# Mutating a minibinder against a Deinococcus B box protein

The surface this binder covers is mostly helical, with a short loop at one end, and mixes hydrophobic side chains with polar and charged ones. It belongs to the B box-type domain-containing protein of Deinococcus phoenicis. The 78-residue minibinder lays two helices across it.

Target sequence: MPNTPDPTAPAAALCPTCQRPIDDPQTCQDCGKVTCTDCAVYSEDGDYVWCAACGRDALLSSAVHHLTLLREFVEASAHLDTVEAAVRRGPFRHDDLKEAIARRYLASQALEALNPADLTTLIDFLAPEVSRE

Starting binder: NEKEFKLEIYDEIQEILEEYAGYLESFIEQLEELIEEGDDDLEEEYEERIESYEEQYETTSEQIIKVIKKMEILRKQN

Predicted structure:
């Protein structure tokens, strides 16, 4: 009785990151590499899986986005302060004030949608811990 | 000169986080003043927003502390 073909039967593959045999293989949805569950990176809802390298890239991209939005919020706030000061000194353009308020509001809304853990991940990535306490 | 590059990035992150924390603190103070002015109809809403901003402030403060510790570790490397 012929068995199903052995179509690339995994010789007990080693995880490319930790070099241990893979018991429960996870396939990276970005690059197709197989990894173990300990090295795999999962999306917050668990529906998406990456290998360690692609997961690191995805987390870093999210952290850069977070910093970009923080920078925009700070810049929008400083601009609004400038516009408000100009209003106090004399006639102002109504449109300039409304635009500055809207800009800060949109920046605030974008920040509320983010997970602060993304930025913490970048902070840890740039200088990994070299000592234990 | 990788070490100096990383220190520049951390310094920029710290600056942005400190400015953000400053705005959060200012928003909390403004809401506390509105509560003191006695608008009882909105007091509960203002308190909920204060709690949200305080949580964000705490998270931001922890991130600042971590950045400072990371820069300290990095400066000690050869």
């Amino acid at each position: 009785m012929p068995n199903t073909p052995d179509p690339t039967a995994p010789a007990a593959a080693l995880c490319p990151t930790c070099q241990r045999p893979i018991d429960d293989p996870q396939t990276c949805q970005d690059c197709g590499k197989v990894t173990c569950t300990d090295c795999a990176v999962y999306s917050e809802d668990g529906d998406y899986v990456w290998c360690a390298a692609c997961g690191r890239d995805a987390l870093l991209s999210s952290a850069v986005h977070h910093l970009t939005l923080l920078r925009e919020f700070v810049e929008a706030s400083a601009h609004l302060d400038t516009v408000e000061a100009a209003v106090r000194r004399g006639p102002f353009r109504h449109d300039d004030l409304k635009e500055a308020i809207a800009r800060r509001y949109l920046a605030s809304q974008a920040l509320e949608a983010l997970n602060p853990a993304d930025l913490t991940t970048l902070i840890d990535f740039l200088a990994p811990e070299v000592s234990r306490e | 000169n990788e070490k100096e590059f990383k220190l520049e990035i951390y310094d920029e992150i710290q600056e942005i986080l400190e400015e953000y924390a400053g705005y959060l603190e200012s928003f909390i103070e403004q809401l506390e003043e509105l509560i003191e002015e006695g608008d009882d109809d909105l007091e509960e809403e203002y308190e909920e927003r204060i709690e949200s901003y305080e949580e964000q402030y705490e998270t931001t403060s922890e991130q600042i502390i971590k950045v400072i510790k990371k820069m300290e570790i990095l400066r000690k490397q050869n």

All structures and binding effects here come from computation, not experiment. Mutations are always in the binder, and each variant is compared with its parent, the best design so far.

## Y10F/I16E/Y23R/Q63D

Problem: Binder Y10 and Q63 hydrogen-bond to the target backbone, I16 lies against target L70 and R71, and Y23 meets target S77. Should we expect a gain in binding?

Solution: No, a large loss is predicted, with no reliable binding pose. Lost hydrogen bonds and a charge beside target L70 may both contribute.

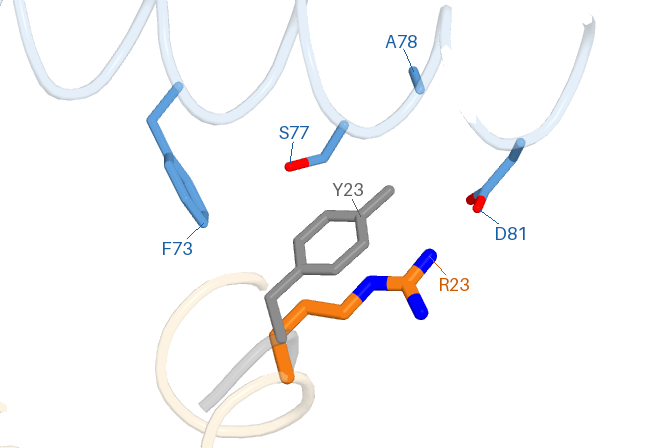
Y23R overlaid on the parent's pose near target F73, S77 and D81, with the old side chain gray, the new orange and target residues blue. Dashes in these pictures mark polar contacts in a single prediction; some don't hold up in repeat predictions, and the text doesn't count them.

## I16R/K66Y/K70Y/I73M

Problem: Both lysines form salt bridges with target D124, I16 touches target L70 and R71, and binder I73 has no steady partner. Should this variant bind worse?

Solution: Yes, far worse in the model, which cannot place it confidently. Tyrosines cannot form those salt bridges, and R16 may repel target R71.

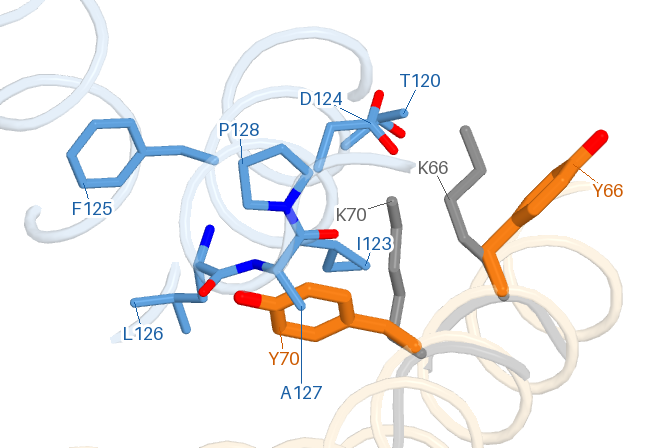
K70Y/K66Y overlaid on the parent's pose near target I123, D124 and A127.

## Y20F/Q63K/K70L

Problem: Y20 nestles among target L70, F73 and L111, Q63 hydrogen-bonds to target P116 and T120, and K70 pairs with target D124. Does binding improve?

Solution: No, predicted binding declines steeply, leaving no convincing complex. Disrupting two polar anchors on the second helix is a plausible cause.

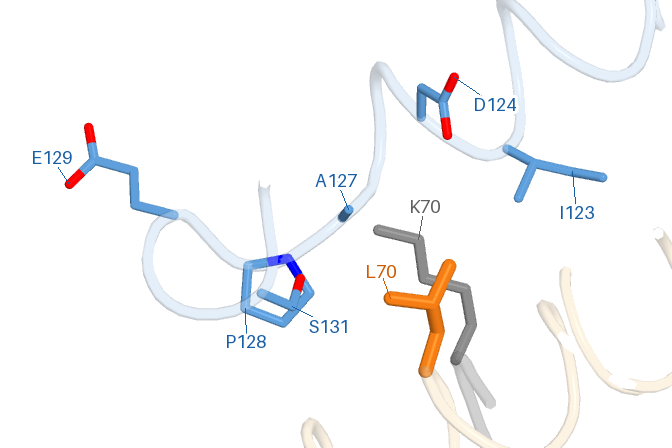
K70L beside target I123, D124 and A127.

## K6I/Y20R/Y23I

Problem: K6 hydrogen-bonds to the backbone of target L126, Y20 covers a hydrophobic patch, and Y23 touches target S77. Is this a stronger binder?

Solution: No, it is predicted to be much weaker, and its placement is uncertain. Charged arginine probably suits the patch poorly.

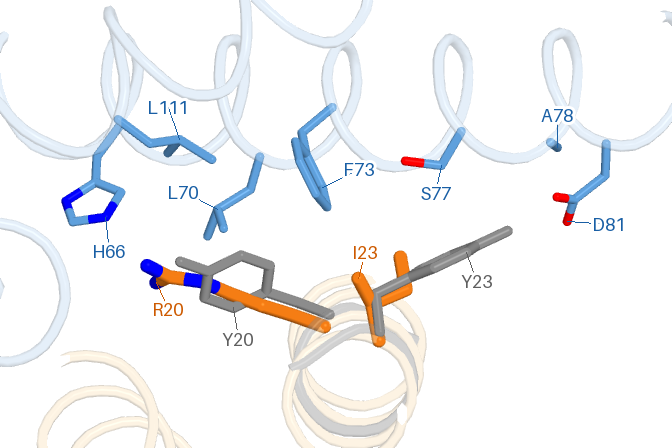
Y23I/Y20R overlaid on the parent's pose near target L70, F73, S77 and L111.

## Y20A/T59N/Q63K

Problem: Y20 spans target L70, F73 and L111, while binder T59 and Q63 both meet target P116. Is this a gain-of-binding variant?

Solution: No, it loses predicted binding. A20 reaches only target F73, and N59 grazes target P116. K63 keeps the backbone bond but loses the one to target T120. New contacts elsewhere with target F73 and E112 apparently cannot compensate.

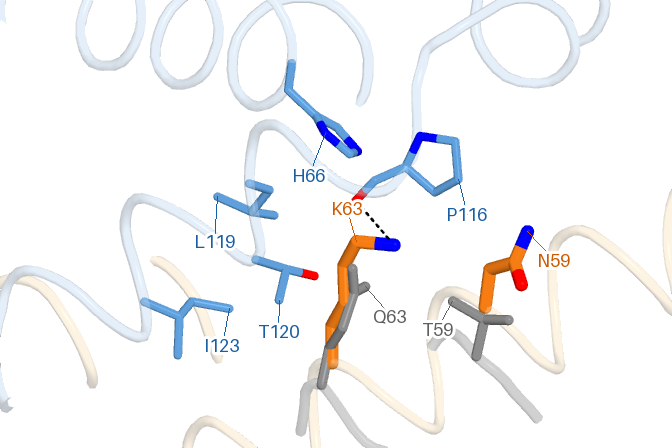
Q63K/T59N beside target P116, L119 and T120.

## K66A/V67F/K70N

Problem: All three second-helix residues touch target I123, and both lysines pair with target D124. Should binding fall below the parent's?

Solution: Yes, computed binding falls. A66 and F67 still touch target I123, and N70 bonds to its backbone, but both salt bridges vanish. That loss, with K6 and I9 leaving target L126, probably explains the decline.

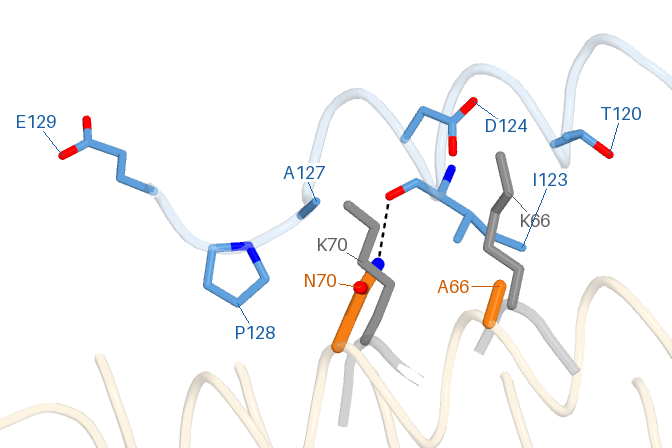
K70N/K66A beside target I123, D124 and P128.

## K6E/L17K/Y20A/K66W

Problem: K6 holds target L126, L17 brushes target L70 and L119, Y20 covers the hydrophobic patch, and K66 pairs with target D124. Is binding improved?

Solution: No, it drops sharply in the prediction, with no dependable pose. Removing a ring and a salt bridge while putting charge near leucines likely compounds the costs.

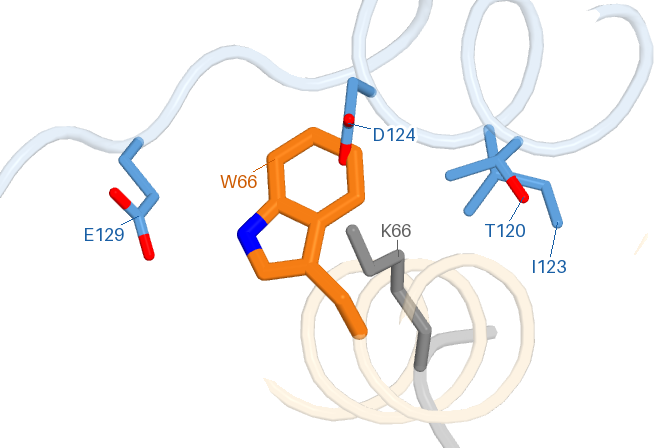
K66W overlaid on the parent's pose near target T120, I123 and D124.

## I9W/I16V/V67L

Problem: I9 rests on target L126, I16 on target L70 and R71, and V67 on target I123. Do these hydrophobic swaps make a stronger binder?

Solution: No, the modelled binder is far weaker. All three positions keep their partners, and W9 adds target L67, but binder Y10 loses its hold on target I123. The new shapes may disturb neighbouring packing, though the contacts hardly explain so large a drop.

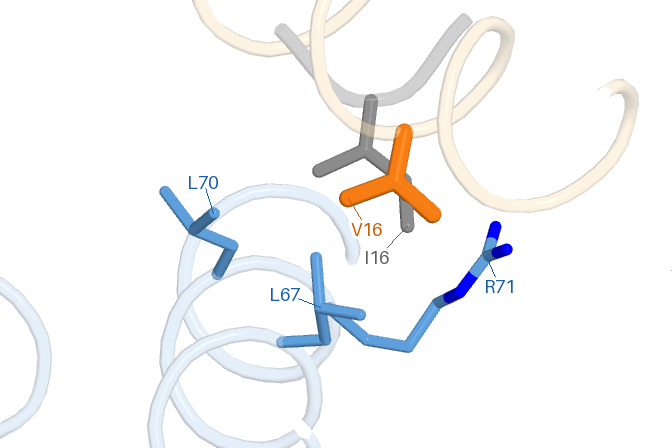
I16V beside target L67, L70 and R71.

## E12M/Y23D/V67L

Problem: E12 forms a salt bridge with target R71, Y23 meets target S77, and V67 meets target I123. Should this count as a gain?

Solution: No, the predicted loss is severe, and no clear pose emerges. One possible cause is repulsion between binder D23 and target D81.

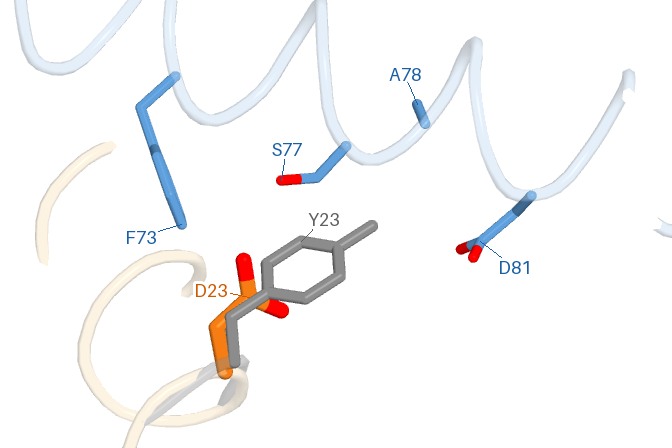
Y23D overlaid on the parent's pose near target F73, S77 and D81.

## E19L/Y23N/K66E

Problem: E19 lies against target V74, Y23 touches target S77, and K66 pairs with target D124. Should this bind worse than the parent?

Solution: Yes, it is predicted to. L19 keeps target V74, and N23 touches target F73. E66 puts a negative charge near target D124, probably turning attraction into repulsion.

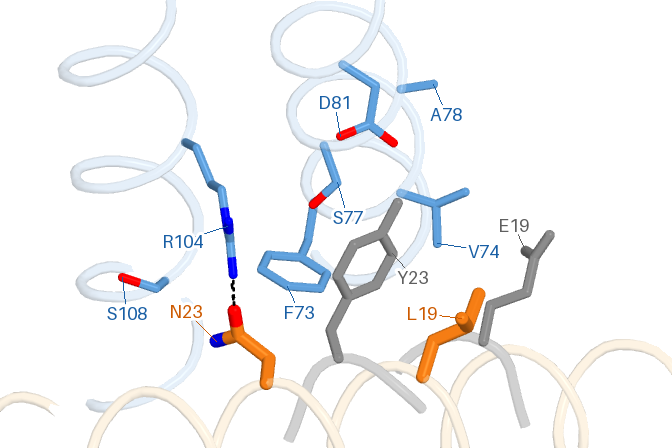
Y23N/E19L beside target F73, V74 and S77.

## I13L/E19M/Q63F

Problem: I13 contacts target L67, E19 contacts target V74, and Q63 bonds to target T120 and the P116 backbone. Does this version improve on the parent?

Solution: No, computed binding declines greatly, without a trustworthy pose. Phenylalanine cannot make glutamine's hydrogen bonds and may crowd the site.

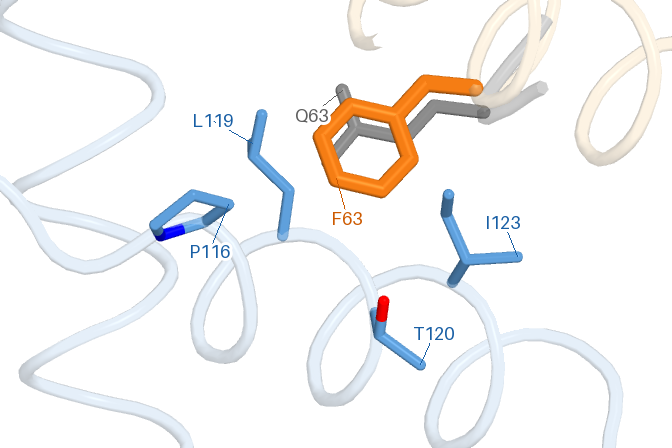
Q63F beside target P116, L119, T120 and I123.

## Q30E/K66R/V67I/Q77R

Problem: Binder Q30 has no steady partner, K66 pairs with target D124, V67 touches target I123, and Q77 skims target V130. Is this variant stronger?

Solution: Yes, it is predicted to be stronger, and it becomes the parent. R66 keeps the salt bridge and I67 the packing, while E30 just reaches target R104 and R77 bonds to the backbone of target P128. Preserving the central chemistry while extending the edges may help, but no mutation can be credited alone.

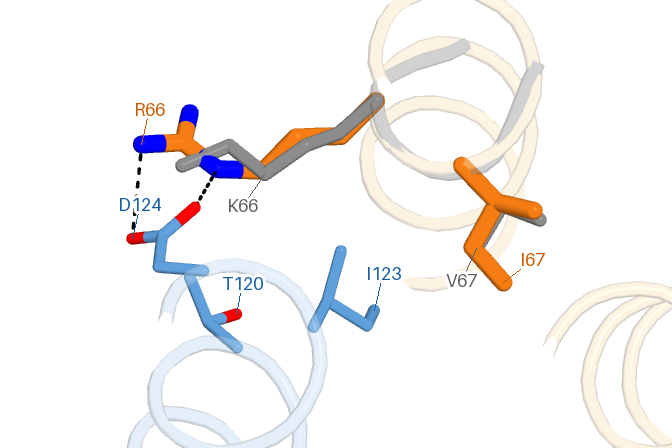
K66R/V67I beside target T120, I123 and D124.

## Y10F/Y23Q/Q56Y/I67W

Problem: Y10 bonds to the backbone of target I123 and A127, and Y23 now bonds to target A78 and D81. Q56 grazes target E112, and I67 touches target I123. Do we expect a gain?

Solution: No, we expect a heavy loss, with no settled pose. F10 lacks the bonding hydroxyl, and W67 may be too bulky.

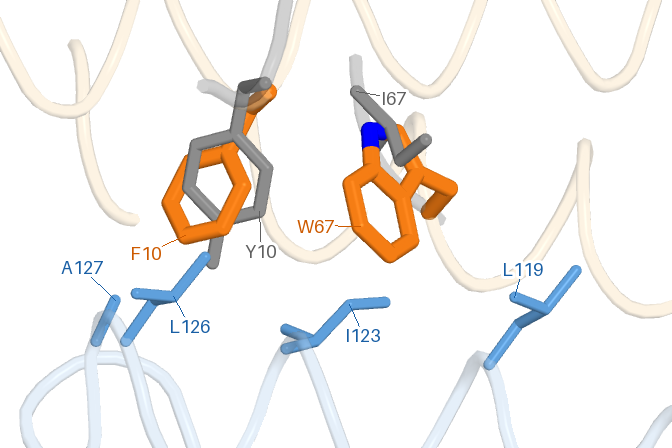
Y10F/I67W beside target I123, L126 and A127.

## I16Y/Y23I/F27D

Problem: I16 contacts target L70 and R71, Y23 bonds to target A78 and D81, and F27 leans on target F73 and R104. Should binding worsen?

Solution: Yes, modelled binding worsens, although Y16 gains a hydrogen bond to target R71 and D27 a salt bridge to target R104. I23 packs without hydrogen bonds, and D27 loses target F73, which may outweigh those gains.

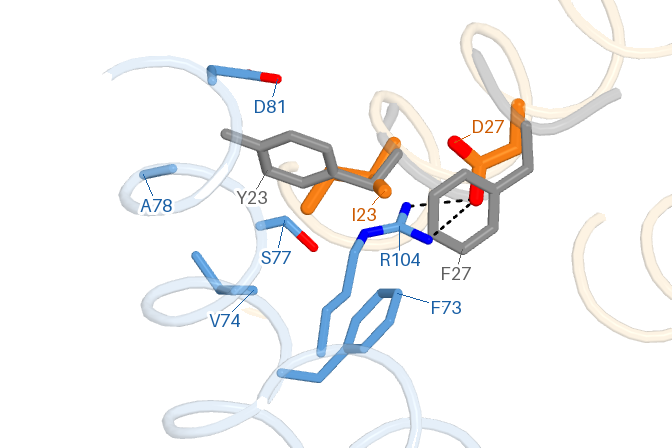
Y23I/F27D beside target F73, D81 and R104.

## E2D/E12A/Q63L/R66A

Problem: Binder E2 makes no lasting contact, E12 pairs with target R71, Q63 bonds to target P116 and T120, and R66 pairs with target D124. Does binding improve?

Solution: No, the predicted decline is large. L63 packs against target L119, T120 and I123, while binder D2, A12 and A66 hold nothing steadily. Hydrophobic contact seems a poor substitute for the lost polar bonds.

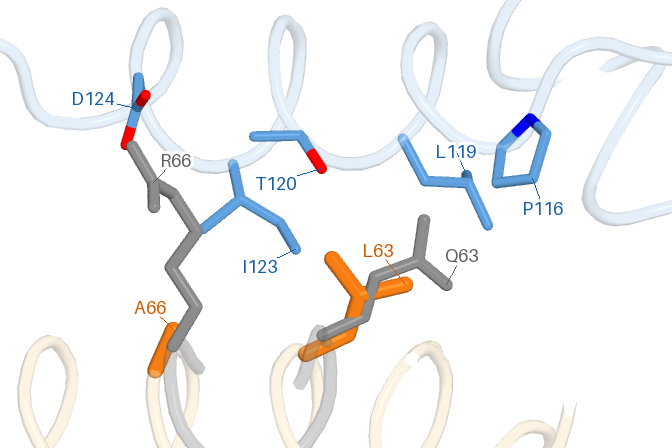
Q63L/R66A beside target P116, T120 and D124.

## I16Y/L17Y/F27Y/S52T

Problem: I16 meets target L70 and R71, L17 meets target L119, F27 meets target F73 and R104, and S52 brushes target E112. Is this a stronger binder?

Solution: No, it is computed to be much weaker and cannot be placed reliably. Three larger side chains on the first helix may overfill the interface.

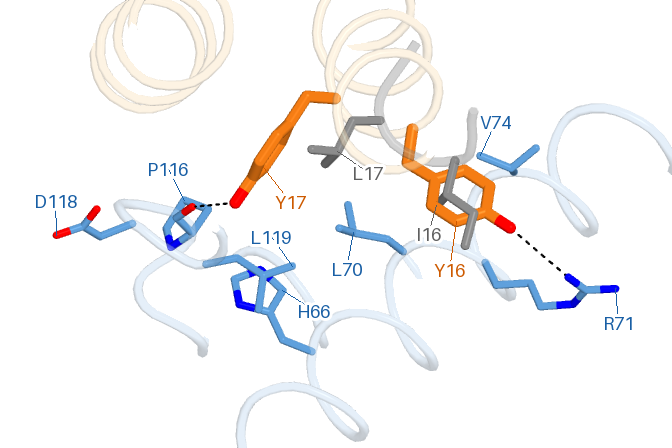
I16Y/L17Y beside target L70, R71 and L119.

## K6M/Y10F/Y23L

Problem: K6 hydrogen-bonds to target L126, Y10 to target I123 and A127, and Y23 to target A78 and D81. Does this variant gain binding?

Solution: No, predicted binding falls a long way. M6 and F10 still touch target L126, and L23 rests on target F73, V74 and S77. All three lose their hydrogen bonds, suggesting that packing alone is insufficient here.

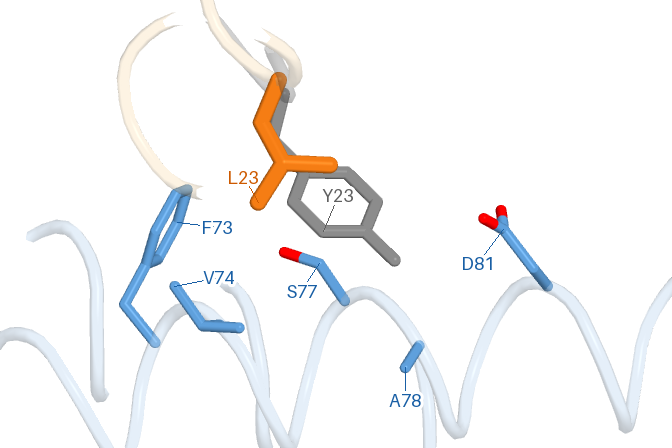
Y23L beside target F73, V74, S77 and D81.

## E19K/F27M/E72K

Problem: E19 touches target V74, F27 lies against target F73 and R104, and binder E72 has no steady partner. Should this bind worse than the parent?

Solution: No, it is predicted to bind better, and all three mutations are kept. K19 and M27 retain the same partners, and K72 still has none. Elsewhere, E30 forms a salt bridge with target R104, R49 meets target Y105, and Q56 meets target E112, while E12 loses target R71. Flexible methionine may let that end settle, or the added lysines may suit this acidic target; the effects cannot be separated.

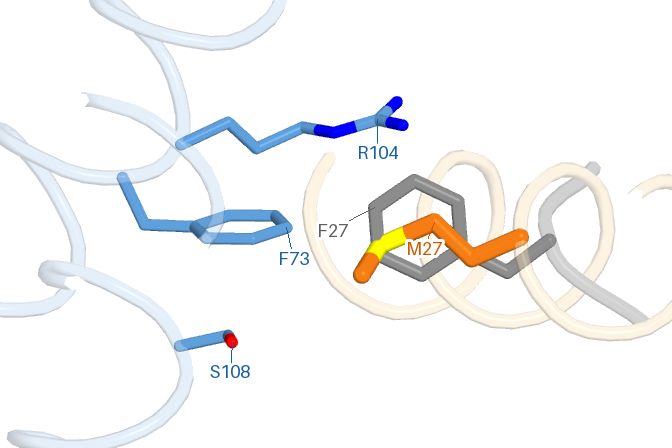
F27M beside target F73, R104 and S108.

## What this target wants

The best design carries E19K/F27M/Q30E/K66R/V67I/E72K/Q77R. It is predicted to bind far better than the start, with a confidently modelled interface.

Final binder: NEKEFKLEIYDEIQEILEKYAGYLESMIEELEELIEEGDDDLEEEYEERIESYEEQYETTSEQIIRIIKKMKILRKRN

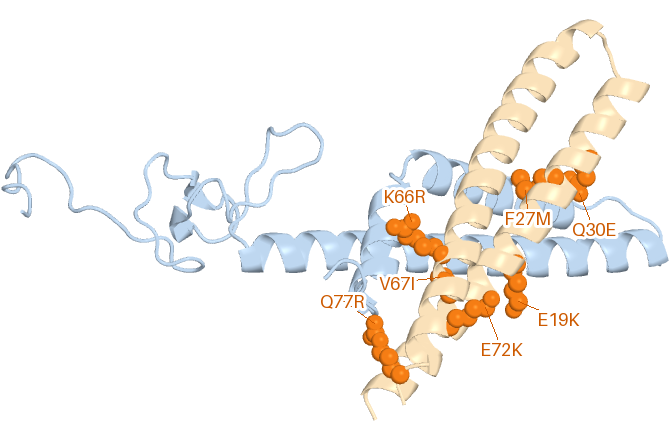
The final complex, with the target pale blue, the binder pale orange and side chains that differ from the start as orange spheres.

Because mutations always come in groups, each positional preference is an inference. On the binder's first helix, the predictions favor aliphatic side chains at 9, 13, 16 and 17 against the target's leucines, and tyrosine at 20 over the hydrophobic patch. K6, Y10 and Y23 both pack and hydrogen-bond. Methionine suits position 27, with glutamate at 30 facing target R104.

On the second helix, they favor glutamine at 63 for target P116 and T120, a compact branched residue at 67 for target I123, and positive charges at 66 and 70 beside target D124. They argue against removing these polar anchors, putting charge against the hydrophobic patch or acids near the target's aspartates, and adding large rings where smaller side chains already fit.